# Side-chain requirements at the surface of a HIT domain protein

A binder for the HIT domain-containing protein from leotiomyceta must satisfy two kinds of chemistry at once. The site presents a strand whose backbone offers hydrogen bonds, flanked by helices and loops in which nonpolar side chains lie among histidines, arginines and glutamates. Covering the nonpolar surface releases water, but covering a polar group carries a cost unless it finds a new partner. All structures and binding effects described here are computed estimates that await experimental confirmation.

Target sequence: MPLSRGHLLLCPRRHAPKLSDVSPAEARELGYCLRVLSSALSRATGVDDWNVVQNNGAAAAQVVPHMHFHVIPRPEIRAQGRWSEKFTMFGRGQRSDLDAEDGEQLAERVRREVVGVLRELGEDRVRVKL

Starting minibinder, 71 residues: MTDEELDEYFPEIKELLKEIFSSEAASEDGEELRRNFEVYLIIRGQVFRLRFEDGGLVVSRVTEEERRAAR

Modelled complex:
Amino acid sequence: MPLSRGHLLLCPRRHAPKLSDVSPAEARELGYCLRVLSSALSRATGVDDWNVVQNNGAAAAQVVPHMHFHVIPRPEIRAQGRWSEKFTMFGRGQRSDLDAEDGEQLAERVRREVVGVLRELGEDRVRVKL
Amino acid sequence: MTDEELDEYFPEIKELLKEIFSSEAASEDGEELRRNFEVYLIIRGQVFRLRFEDGGLVVSRVTEEERRAAR
């Protein structure tokens, strides 16, 4: 798996080892948050394809026994197998301060996109006349 | 698979996830629940914590000191 630009993790703060251990209310709200965060991250990164992954149990590759969702942007380069090298090019010449500022800019853009997505979902649904 | 990728790139994230095991009790209110979810964003070797608050989102950086303590 290539290193993602903006790999996101979502989990409840209440300990729940697996997805089946969250409450129904938590499950519903986690799903909503996944919808919001996925859209926001996609807009912020400009990447239109992503994975949402959640593993339950060691045999399913869960390493930490607290359920968490991964949201992983998948930038596609038409040639398969090459884009992971581009994402790992940090090993060739990592920048110190500029990389920190770039990360802060992207994080702020994610924040803004979350606000925008929430507004669209609330405004669109509230304005629908029955 | 994806947990293994995290261990390669940001091993301290695994420890940060373990630290939230002691977090708060459940609620039945969706907006209250949302404010008590933990969101991390990993960008080019940096980690940001995102928190839902009052119809918005607050972003803060997880500092180098916090990351070193988590390793």
């Amino acid at each position: 798996m290539p290193l993602s630009r903006g790999h996101l993790l979502l989990c409840p703060r209440r300990h729940a080892p697996k997805l089946s251990d969250v409450s129904p209310a938590e499950a519903r709200e986690l799903g909503y948050c996944l919808r919001v965060l996925s859209s926001a991250l996609s807009r912020a990164t400009g990447v239109d394809d992503w994975n949402v992954v959640q593993n339950n149990g060691a045999a399913a590759a869960q390493v930490v026994p607290h359920m968490h969702f991964h949201v992983i942007p998948r930038p596609e380069i038409r040639a398969q197998g090459r884009w992971s090298e581009k994402f790992t090019m940090f090993g060739r010449g990592q920048r110190s301060d500029l990389d920190a500022e770039d990360g802060e800019q992207l994080a702020e853009r994610v924040r803004r996109e979350v606000v925008g997505v929430l507004r669209e979902l609330g405004e669109d649904r509230v304005r629908v006349k029955l | 698979m994806t947990d293994e990728e995290l261990d390669e790139y940001f091993p301290e994230i695994k420890e940060l996830l373990k630290e939230i095991f002691s977090s708060e009790a459940a609620s039945e209110d969706g907006e209250e629940l949302r404010r008590n979810f933990e969101v991390y964003l990993i960008i080019r070797g940096q980690v940001f914590r995102l928190r839902f608050e009052d119809g918005g989102l607050v972003v803060s950086r997880v500092t180098e000191e916090e990351r070193r303590a988590a390793r």

The minibinder has three helices and three strands, and its first strand pairs with the target's backbone from His7 to Cys11. Every replacement is made in the binder. Each candidate is built on, and compared with, the best design so far, called the template.

## 1. The end of the third helix

The predicted effect of replacing asparagine 36 with serine is that binding gets neither stronger nor weaker. Asn36 forms a backbone hydrogen bond with the target's Arg13, which serine only grazes. That bond appears dispensable, and the template is unchanged.

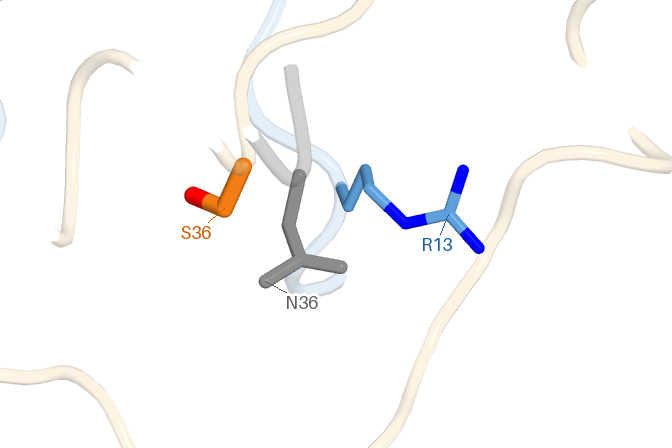
Asparagine 36 to serine beside the target's Arg13, with the old side chain gray, the new one orange and target residues blue. These views use one predicted model apiece and draw its polar contacts as dashes; some don't hold up in repeat predictions, and the text doesn't count them.

## 2. The third helix and second strand

What arginine 34 to methionine and phenylalanine 52 to tryptophan do together is reduce predicted binding. Arg34 lies against the target's Glu29, Tyr32 and Cys33 and forms a salt bridge with Glu29, whereas uncharged methionine meets only the target's Leu37. Tryptophan trades the phenylalanine's contacts with Cys33 and Leu37 for the target's Leu118. Either change could be responsible, and neither is kept.

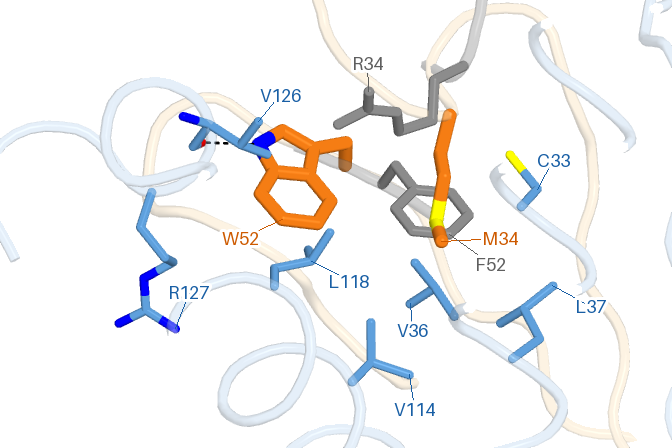
Arginine 34 to methionine and phenylalanine 52 to tryptophan, with the target's Cys33, Leu37 and Leu118.

## 3. The start of the first strand

The glutamate 38 to valine variant is predicted to bind the target better. Both residues form a backbone hydrogen bond with the target's Cys11 and rest against its Arg13, so local contacts do not explain the gain. Valine favors strand geometry and is easier to bury than a carboxylate, which may steady the pairing. The binder's Leu17 also gains the target's Cys11 and His66. This candidate becomes the template.

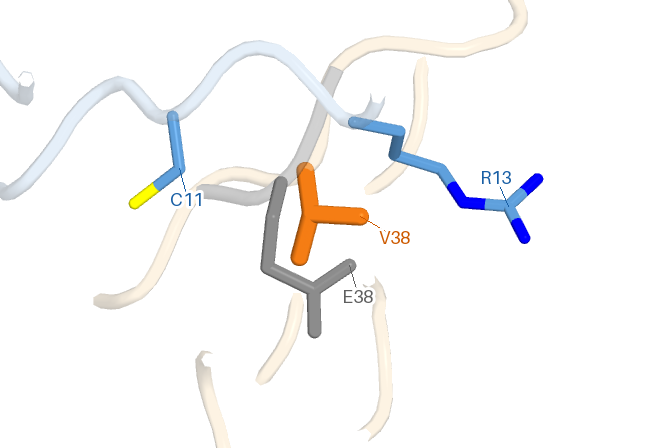
Glutamate 38 to valine, with the target's Cys11 and Arg13.

## 4. The middle of the first strand

Taken alone, leucine 41 to phenylalanine is expected to make binding far less tight. Leucine sits against the target's Ala107 and Val110. The ring keeps both and adds the target's Leu8, but the binder shifts, and its Thr2 leaves the target's His70 and Ile72. The space probably cannot hold a rigid ring without displacing the binder, and leucine stays.

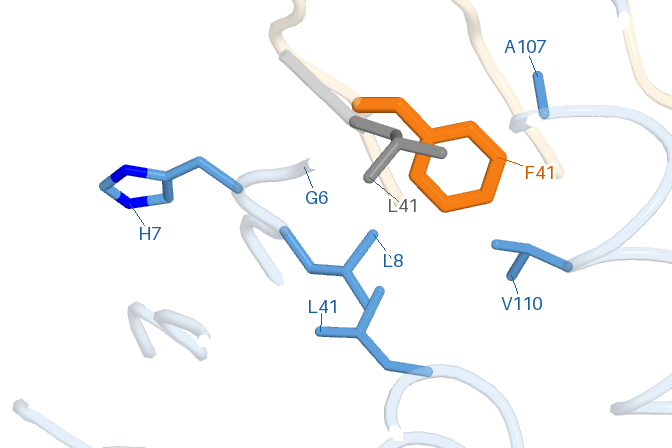
Leucine 41 to phenylalanine, with the target's Leu8, Ala107 and Val110.

## 5. Further along the first strand

All told, the isoleucine 42 to leucine variant binds no differently in the model. Both isomers lie against the target's His7 and share a backbone hydrogen bond with it, so the position of the branch seems to matter little. The template retains isoleucine.

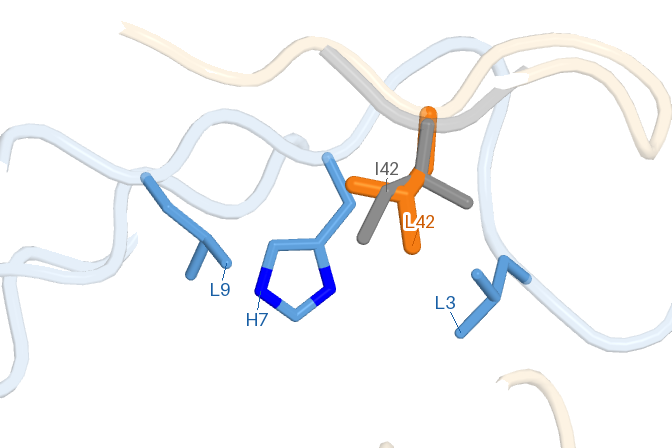
Isoleucine 42 to leucine, with the target's Leu3, His7 and Leu9.

## 6. The second helix

The predicted effect of lysine 14 to leucine is weaker binding. Lysine touches the target's Val63, and leucine touches both Val63 and Val64. Elsewhere, the binder's Tyr9 loses a hydrogen bond to the target's His7, and its Leu17 moves off the target's His66. The extra nonpolar contact gives no obvious reason for the decline, and leucine is not adopted.

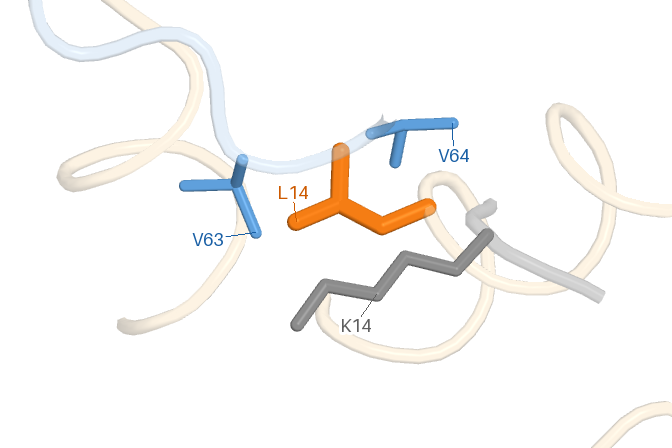
Lysine 14 to leucine, with the target's Val63 and Val64.

## 7. The junction of the third helix and first strand

Together, asparagine 36 to glutamine and phenylalanine 37 to alanine sharply reduce predicted binding. Gln36 gains packing and a backbone hydrogen bond with the target's Arg13. Phe37, however, nestles among the target's Leu10, Pro12, Glu29, Leu30 and Cys33, and alanine's methyl group scarcely reaches this pocket. The vacated space is the more plausible cause, though the two effects are not separated. Both replacements are discarded.

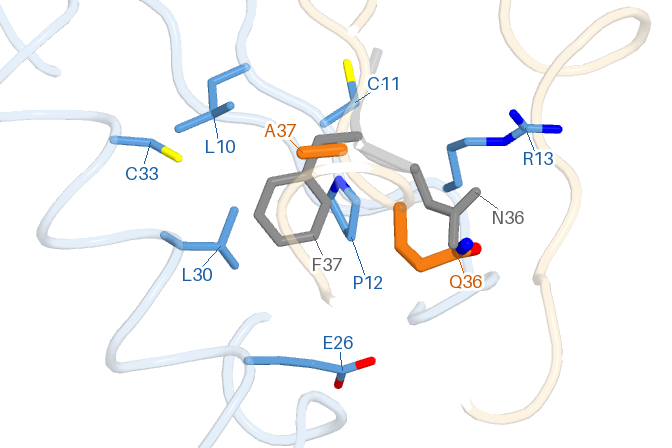
Asparagine 36 to glutamine and phenylalanine 37 to alanine, with the target's Leu10, Pro12, Arg13, Leu30 and Cys33.

## 8. The first and second helices

The variant combining leucine 6 to isoleucine with isoleucine 13 to methionine is predicted to bind about as well as the template. Ile6 keeps the target's His7 and Leu9 but loses its His70, while Met13 takes over the contact with Leu9. This nonpolar patch seems to tolerate modest changes of shape. The template stands.

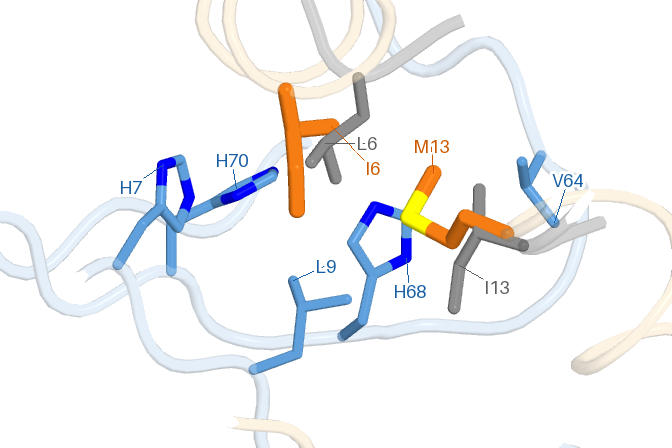
Leucine 6 to isoleucine and isoleucine 13 to methionine, with the target's His7, Leu9 and His70.

## 9. The third helix and the loop after the first strand

Taken as a pair, arginine 34 to serine and arginine 44 to lysine are expected to make binding far less tight. Serine gives up the salt bridge to the target's Glu29 and holds no lasting contact. Lys44 forms hydrogen bonds to the target's backbone at Leu98, Asp99 and Glu101, where arginine only skims the surface. Those bonds may be poor compensation for the loss at position 34, and the pair is rejected.

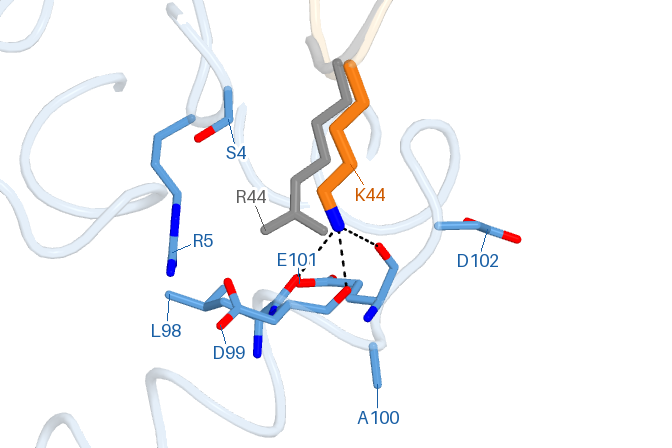
Arginine 44 to lysine, with the target's Leu98, Asp99 and Glu101.

## 10. The second and third helices

All told, isoleucine 13 to leucine with glycine 30 to aspartate gives weaker computed binding. Leu13 keeps the target's Leu9 and adds its Val64. Gly30 is hardly in contact with the target's Glu29, but aspartate brings a like charge close to it while forming a salt bridge with the target's Arg125. Repulsion may outweigh that bridge, although the leucine could also contribute. Neither is retained.

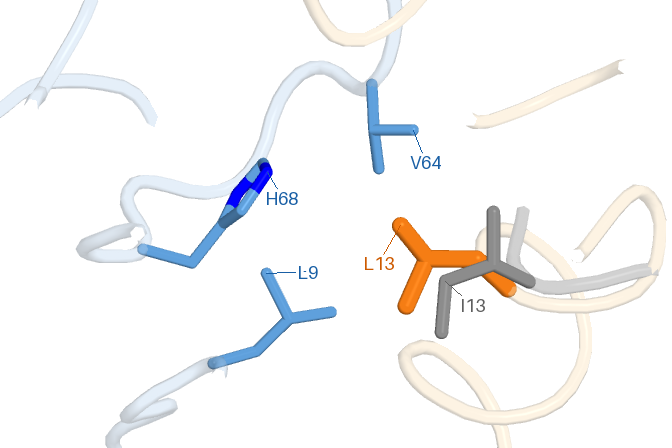
Isoleucine 13 to leucine, with the target's Leu9, Val64 and His68.

## 11. Positions 14 and 34

The expected effect of lysine 14 to leucine with arginine 34 to glutamine is much weaker binding. The binder shifts, and position 14 moves from the target's Val63 to Val64. Glutamine leaves the target's Glu29, Tyr32 and Cys33 and merely brushes its Arg13. Since Leu14 alone costs less in candidate 6, losing the arginine's charge and reach probably deepens the decline. The template is unchanged.

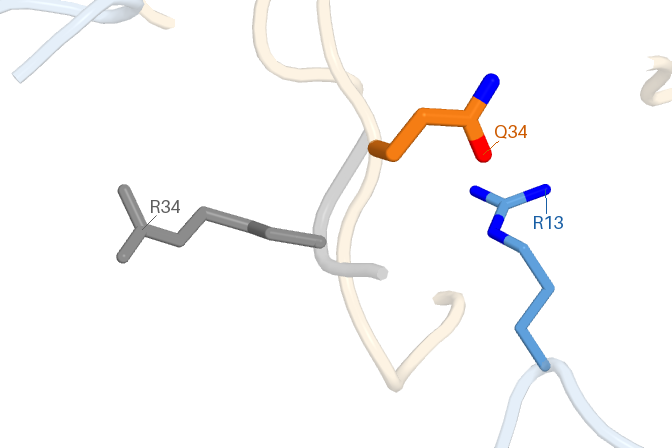
Arginine 34 to glutamine near the target's Arg13, with the old binder laid onto the new pose.

## 12. The second helix and first strand

What lysine 14 to tyrosine and isoleucine 42 to leucine do together is boost predicted binding. Tyrosine leaves the target's Val63 to cover Val64 and Pro65, and aromatic rings generally pack well against proline. Leu42 keeps the backbone bond with the target's His7 and adds contact with its Leu3. Because Leu42 alone is neutral in candidate 5, tyrosine is the likelier source of the gain, though the two may cooperate. Both enter the template.

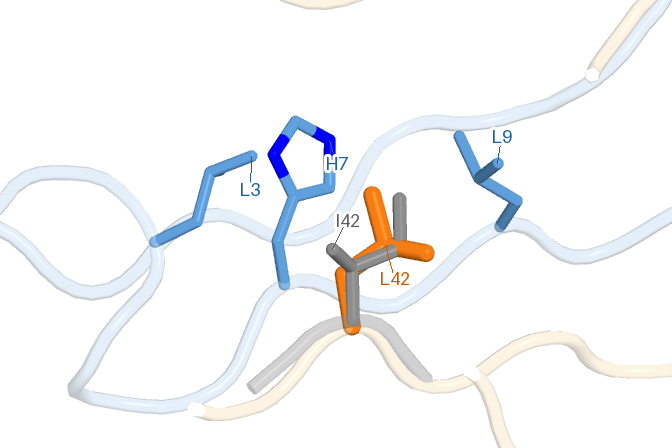
Isoleucine 42 to leucine, with the target's Leu3, His7 and Leu9.

## 13. The first and third strands

The variant with isoleucine 43 to tyrosine and valine 59 to leucine is predicted to bind worse. Tyr43 keeps the target's Gly103 and Leu106, adds Asp102, and forms hydrogen bonds to the backbone of Leu98 and Glu101. Position 59 moves from the target's Arg111 to Ala107 and Glu108. Meanwhile the binder's Thr2 loses the target's Val53, His70 and Ile72, which may offset the local gains. Neither replacement is carried forward.

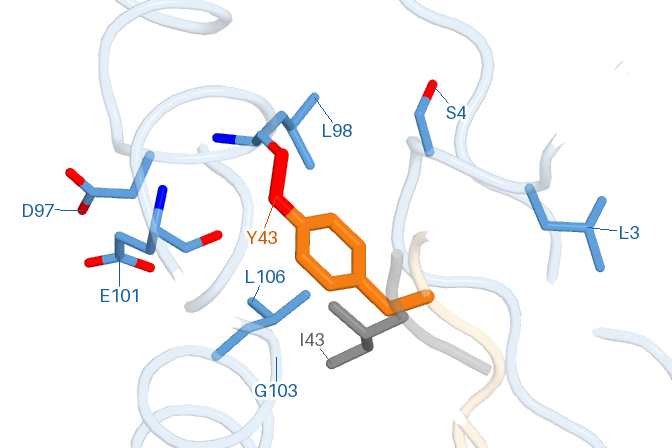
Isoleucine 43 to tyrosine, with the target's Leu98, Glu101, Gly103 and Leu106.

## 14. The end of the first strand

Taken alone, the isoleucine 43 to tyrosine variant is predicted to bind less tightly than the template. Beyond the isoleucine's partners, the ring reaches the target's Ser4, Arg5, Glu101 and Asp102, with a hydrogen bond to the Glu101 backbone. Yet the binder's Thr2 loses the same three contacts. Bulk here seems to disturb the seating of the first helix, so isoleucine stays.

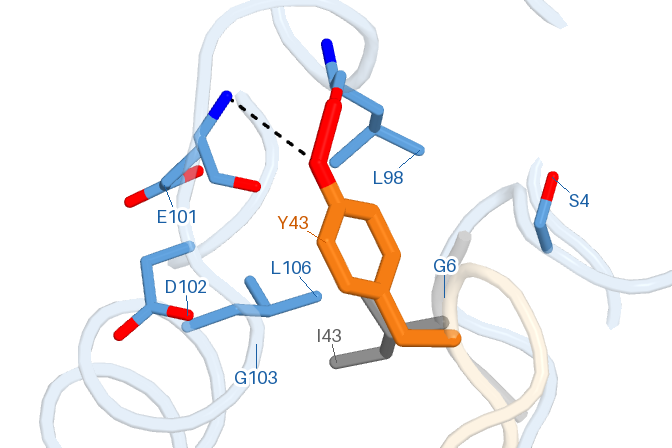
Isoleucine 43 to tyrosine, with the target's Ser4, Glu101, Asp102, Gly103 and Leu106.

## 15. The first and third helices

All told, aspartate 3 to methionine with asparagine 36 to alanine gives far weaker modelled binding. Asp3 forms hydrogen bonds with the target's His68 and His70 and the backbone of Val63 and Val64. Methionine makes none of these and touches only the target's Ala61. Ala36 gains a backbone bond with the target's Arg13, so the lost polar network is the more probable cause. The pair is discarded.

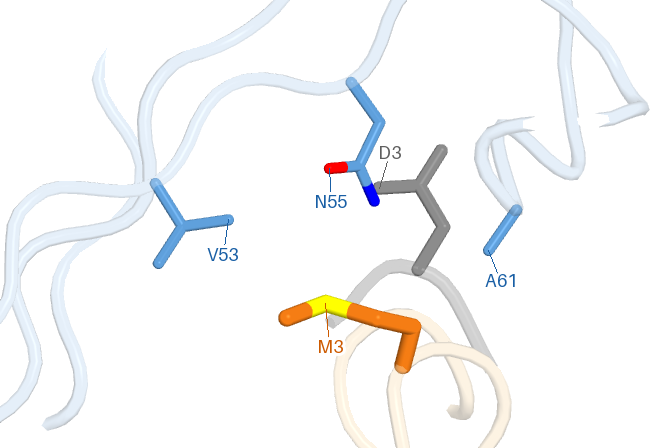
Aspartate 3 to methionine near the target's Val53, Asn55 and Ala61, with the old binder laid onto the new pose.

## 16. Two loops

The computed effect of phenylalanine 10 to leucine with arginine 44 to glutamate is a large drop in binding. Phe10 rests on the target's Leu9, while the smaller leucine finds no stable partner. In this template, Arg44 touches the target's Ser4 and forms hydrogen bonds with the backbone of Leu3 and Glu101. Glutamate loses these bonds and puts negative charge near an acidic loop. Both replacements may contribute, and neither is kept.

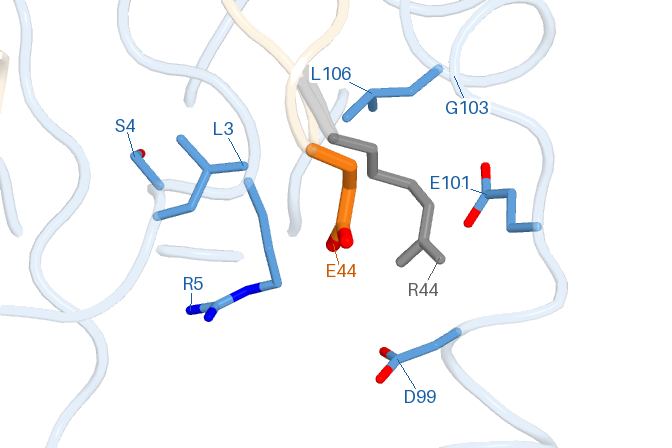
Arginine 44 to glutamate, with the target's Leu3, Ser4, Asp99 and Glu101.

## 17. Positions 36 and 43

Together, asparagine 36 to arginine and isoleucine 43 to phenylalanine reduce predicted binding. Arg36 lies more closely against the target's Arg13 than asparagine does, and Phe43 adds the target's Arg5 and Asp102. The binder's Thr2 again loses the target's Val53, and its Tyr14 leaves the target's Pro65. This fits a penalty for rings at position 43, although the neighboring positive charges may also matter. The template stands.

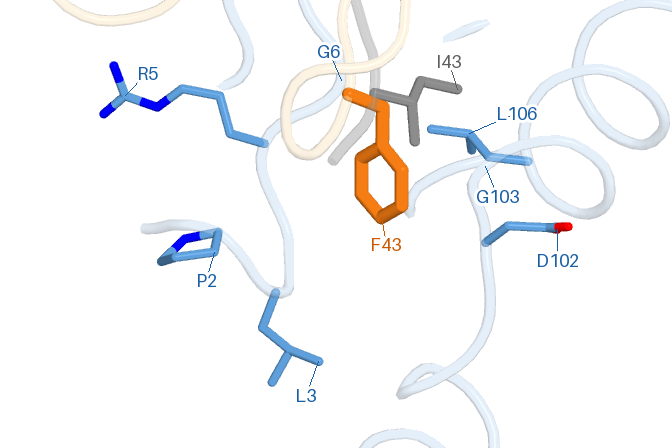
Isoleucine 43 to phenylalanine, with the target's Arg5, Asp102, Gly103 and Leu106.

## 18. The loop before the first strand

The phenylalanine 37 to leucine variant is predicted to bind worse. Leucine keeps the target's Leu10, Leu30 and Cys33 but loses Pro12 and Glu29. Nonpolar character alone seems insufficient, since the broader ring fills more of the pocket. Phenylalanine remains.

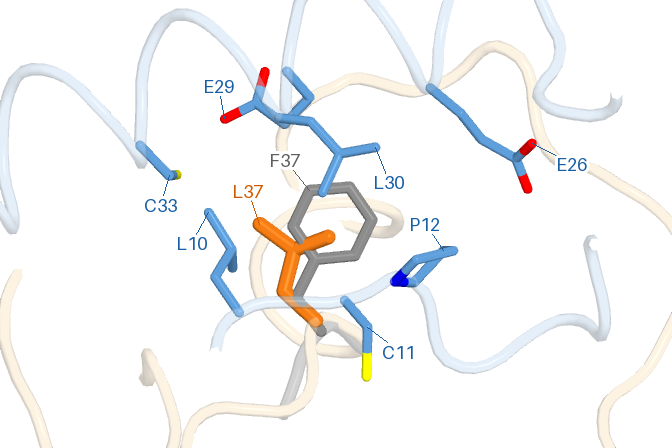
Phenylalanine 37 to leucine, with the target's Leu10, Pro12, Glu29, Leu30 and Cys33.

## 19. Positions 14 and 33

Taken together, tyrosine 14 to histidine and leucine 33 to isoleucine give a variant that is expected to bind less tightly than the template. Histidine touches the target's Val63 and Val64 but not Pro65, while Ile33 preserves the contacts with the target's Ala25, Glu26 and Glu29. The lost proline contact could explain the decline, as could isoleucine's lower preference for helices. Neither is adopted.

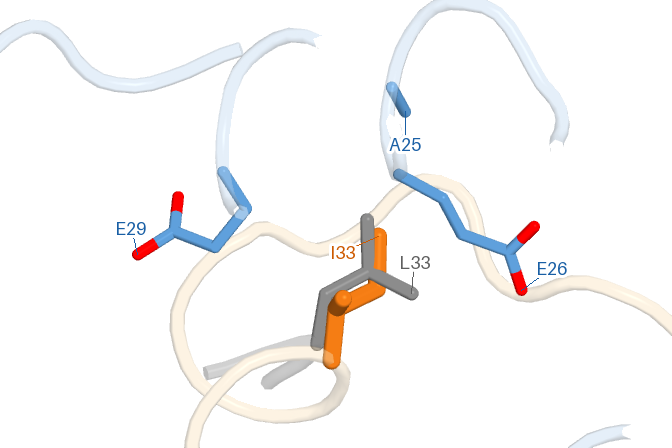
Leucine 33 to isoleucine, with the target's Ala25, Glu26 and Glu29.

## The resulting design

The best design is candidate 12, which carries lysine 14 to tyrosine, glutamate 38 to valine and isoleucine 42 to leucine. It is predicted to bind far better than the starting minibinder, and its interface is modelled with confidence.

Final sequence: MTDEELDEYFPEIYELLKEIFSSEAASEDGEELRRNFVVYLLIRGQVFRLRFEDGGLVVSRVTEEERRAAR

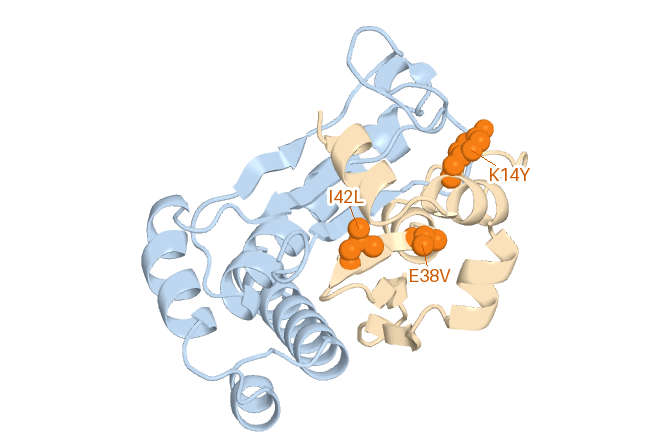
The whole final complex, with the target pale blue, the binder pale orange and the side chains that differ from the start as orange spheres.

## What the target wants from a binder

The predictions favor a binder strand paired with the target's His7, Leu9 and Cys11 and bearing aliphatic side chains: valine at 38, leucine at 41, and isoleucine at 43, with leucine or isoleucine at 42. Aromatic rings are favored at binder position 37, in the pocket lined by the target's Leu10, Pro12, Leu30 and Cys33, and probably at 14, where tyrosine covers the target's Val64 and Pro65.

Candidates with paired replacements suggest, less directly, keeping the binder's Asp3 beside the target's His68 and His70, Arg34 opposite its Glu29, Phe10 on its Leu9, and Arg44 beside its acidic loop. Binder positions 6, 13 and 36 appear to allow some conservative variation.

The predictions disfavor rings at binder positions 41 and 43, smaller residues at 37, leucine at 14 and, tentatively, acidic residues at 30 and 44. Added local contacts are a poor guide when the binder loses its hold elsewhere, particularly where its Thr2 meets the target's Val53, His70 and Ile72.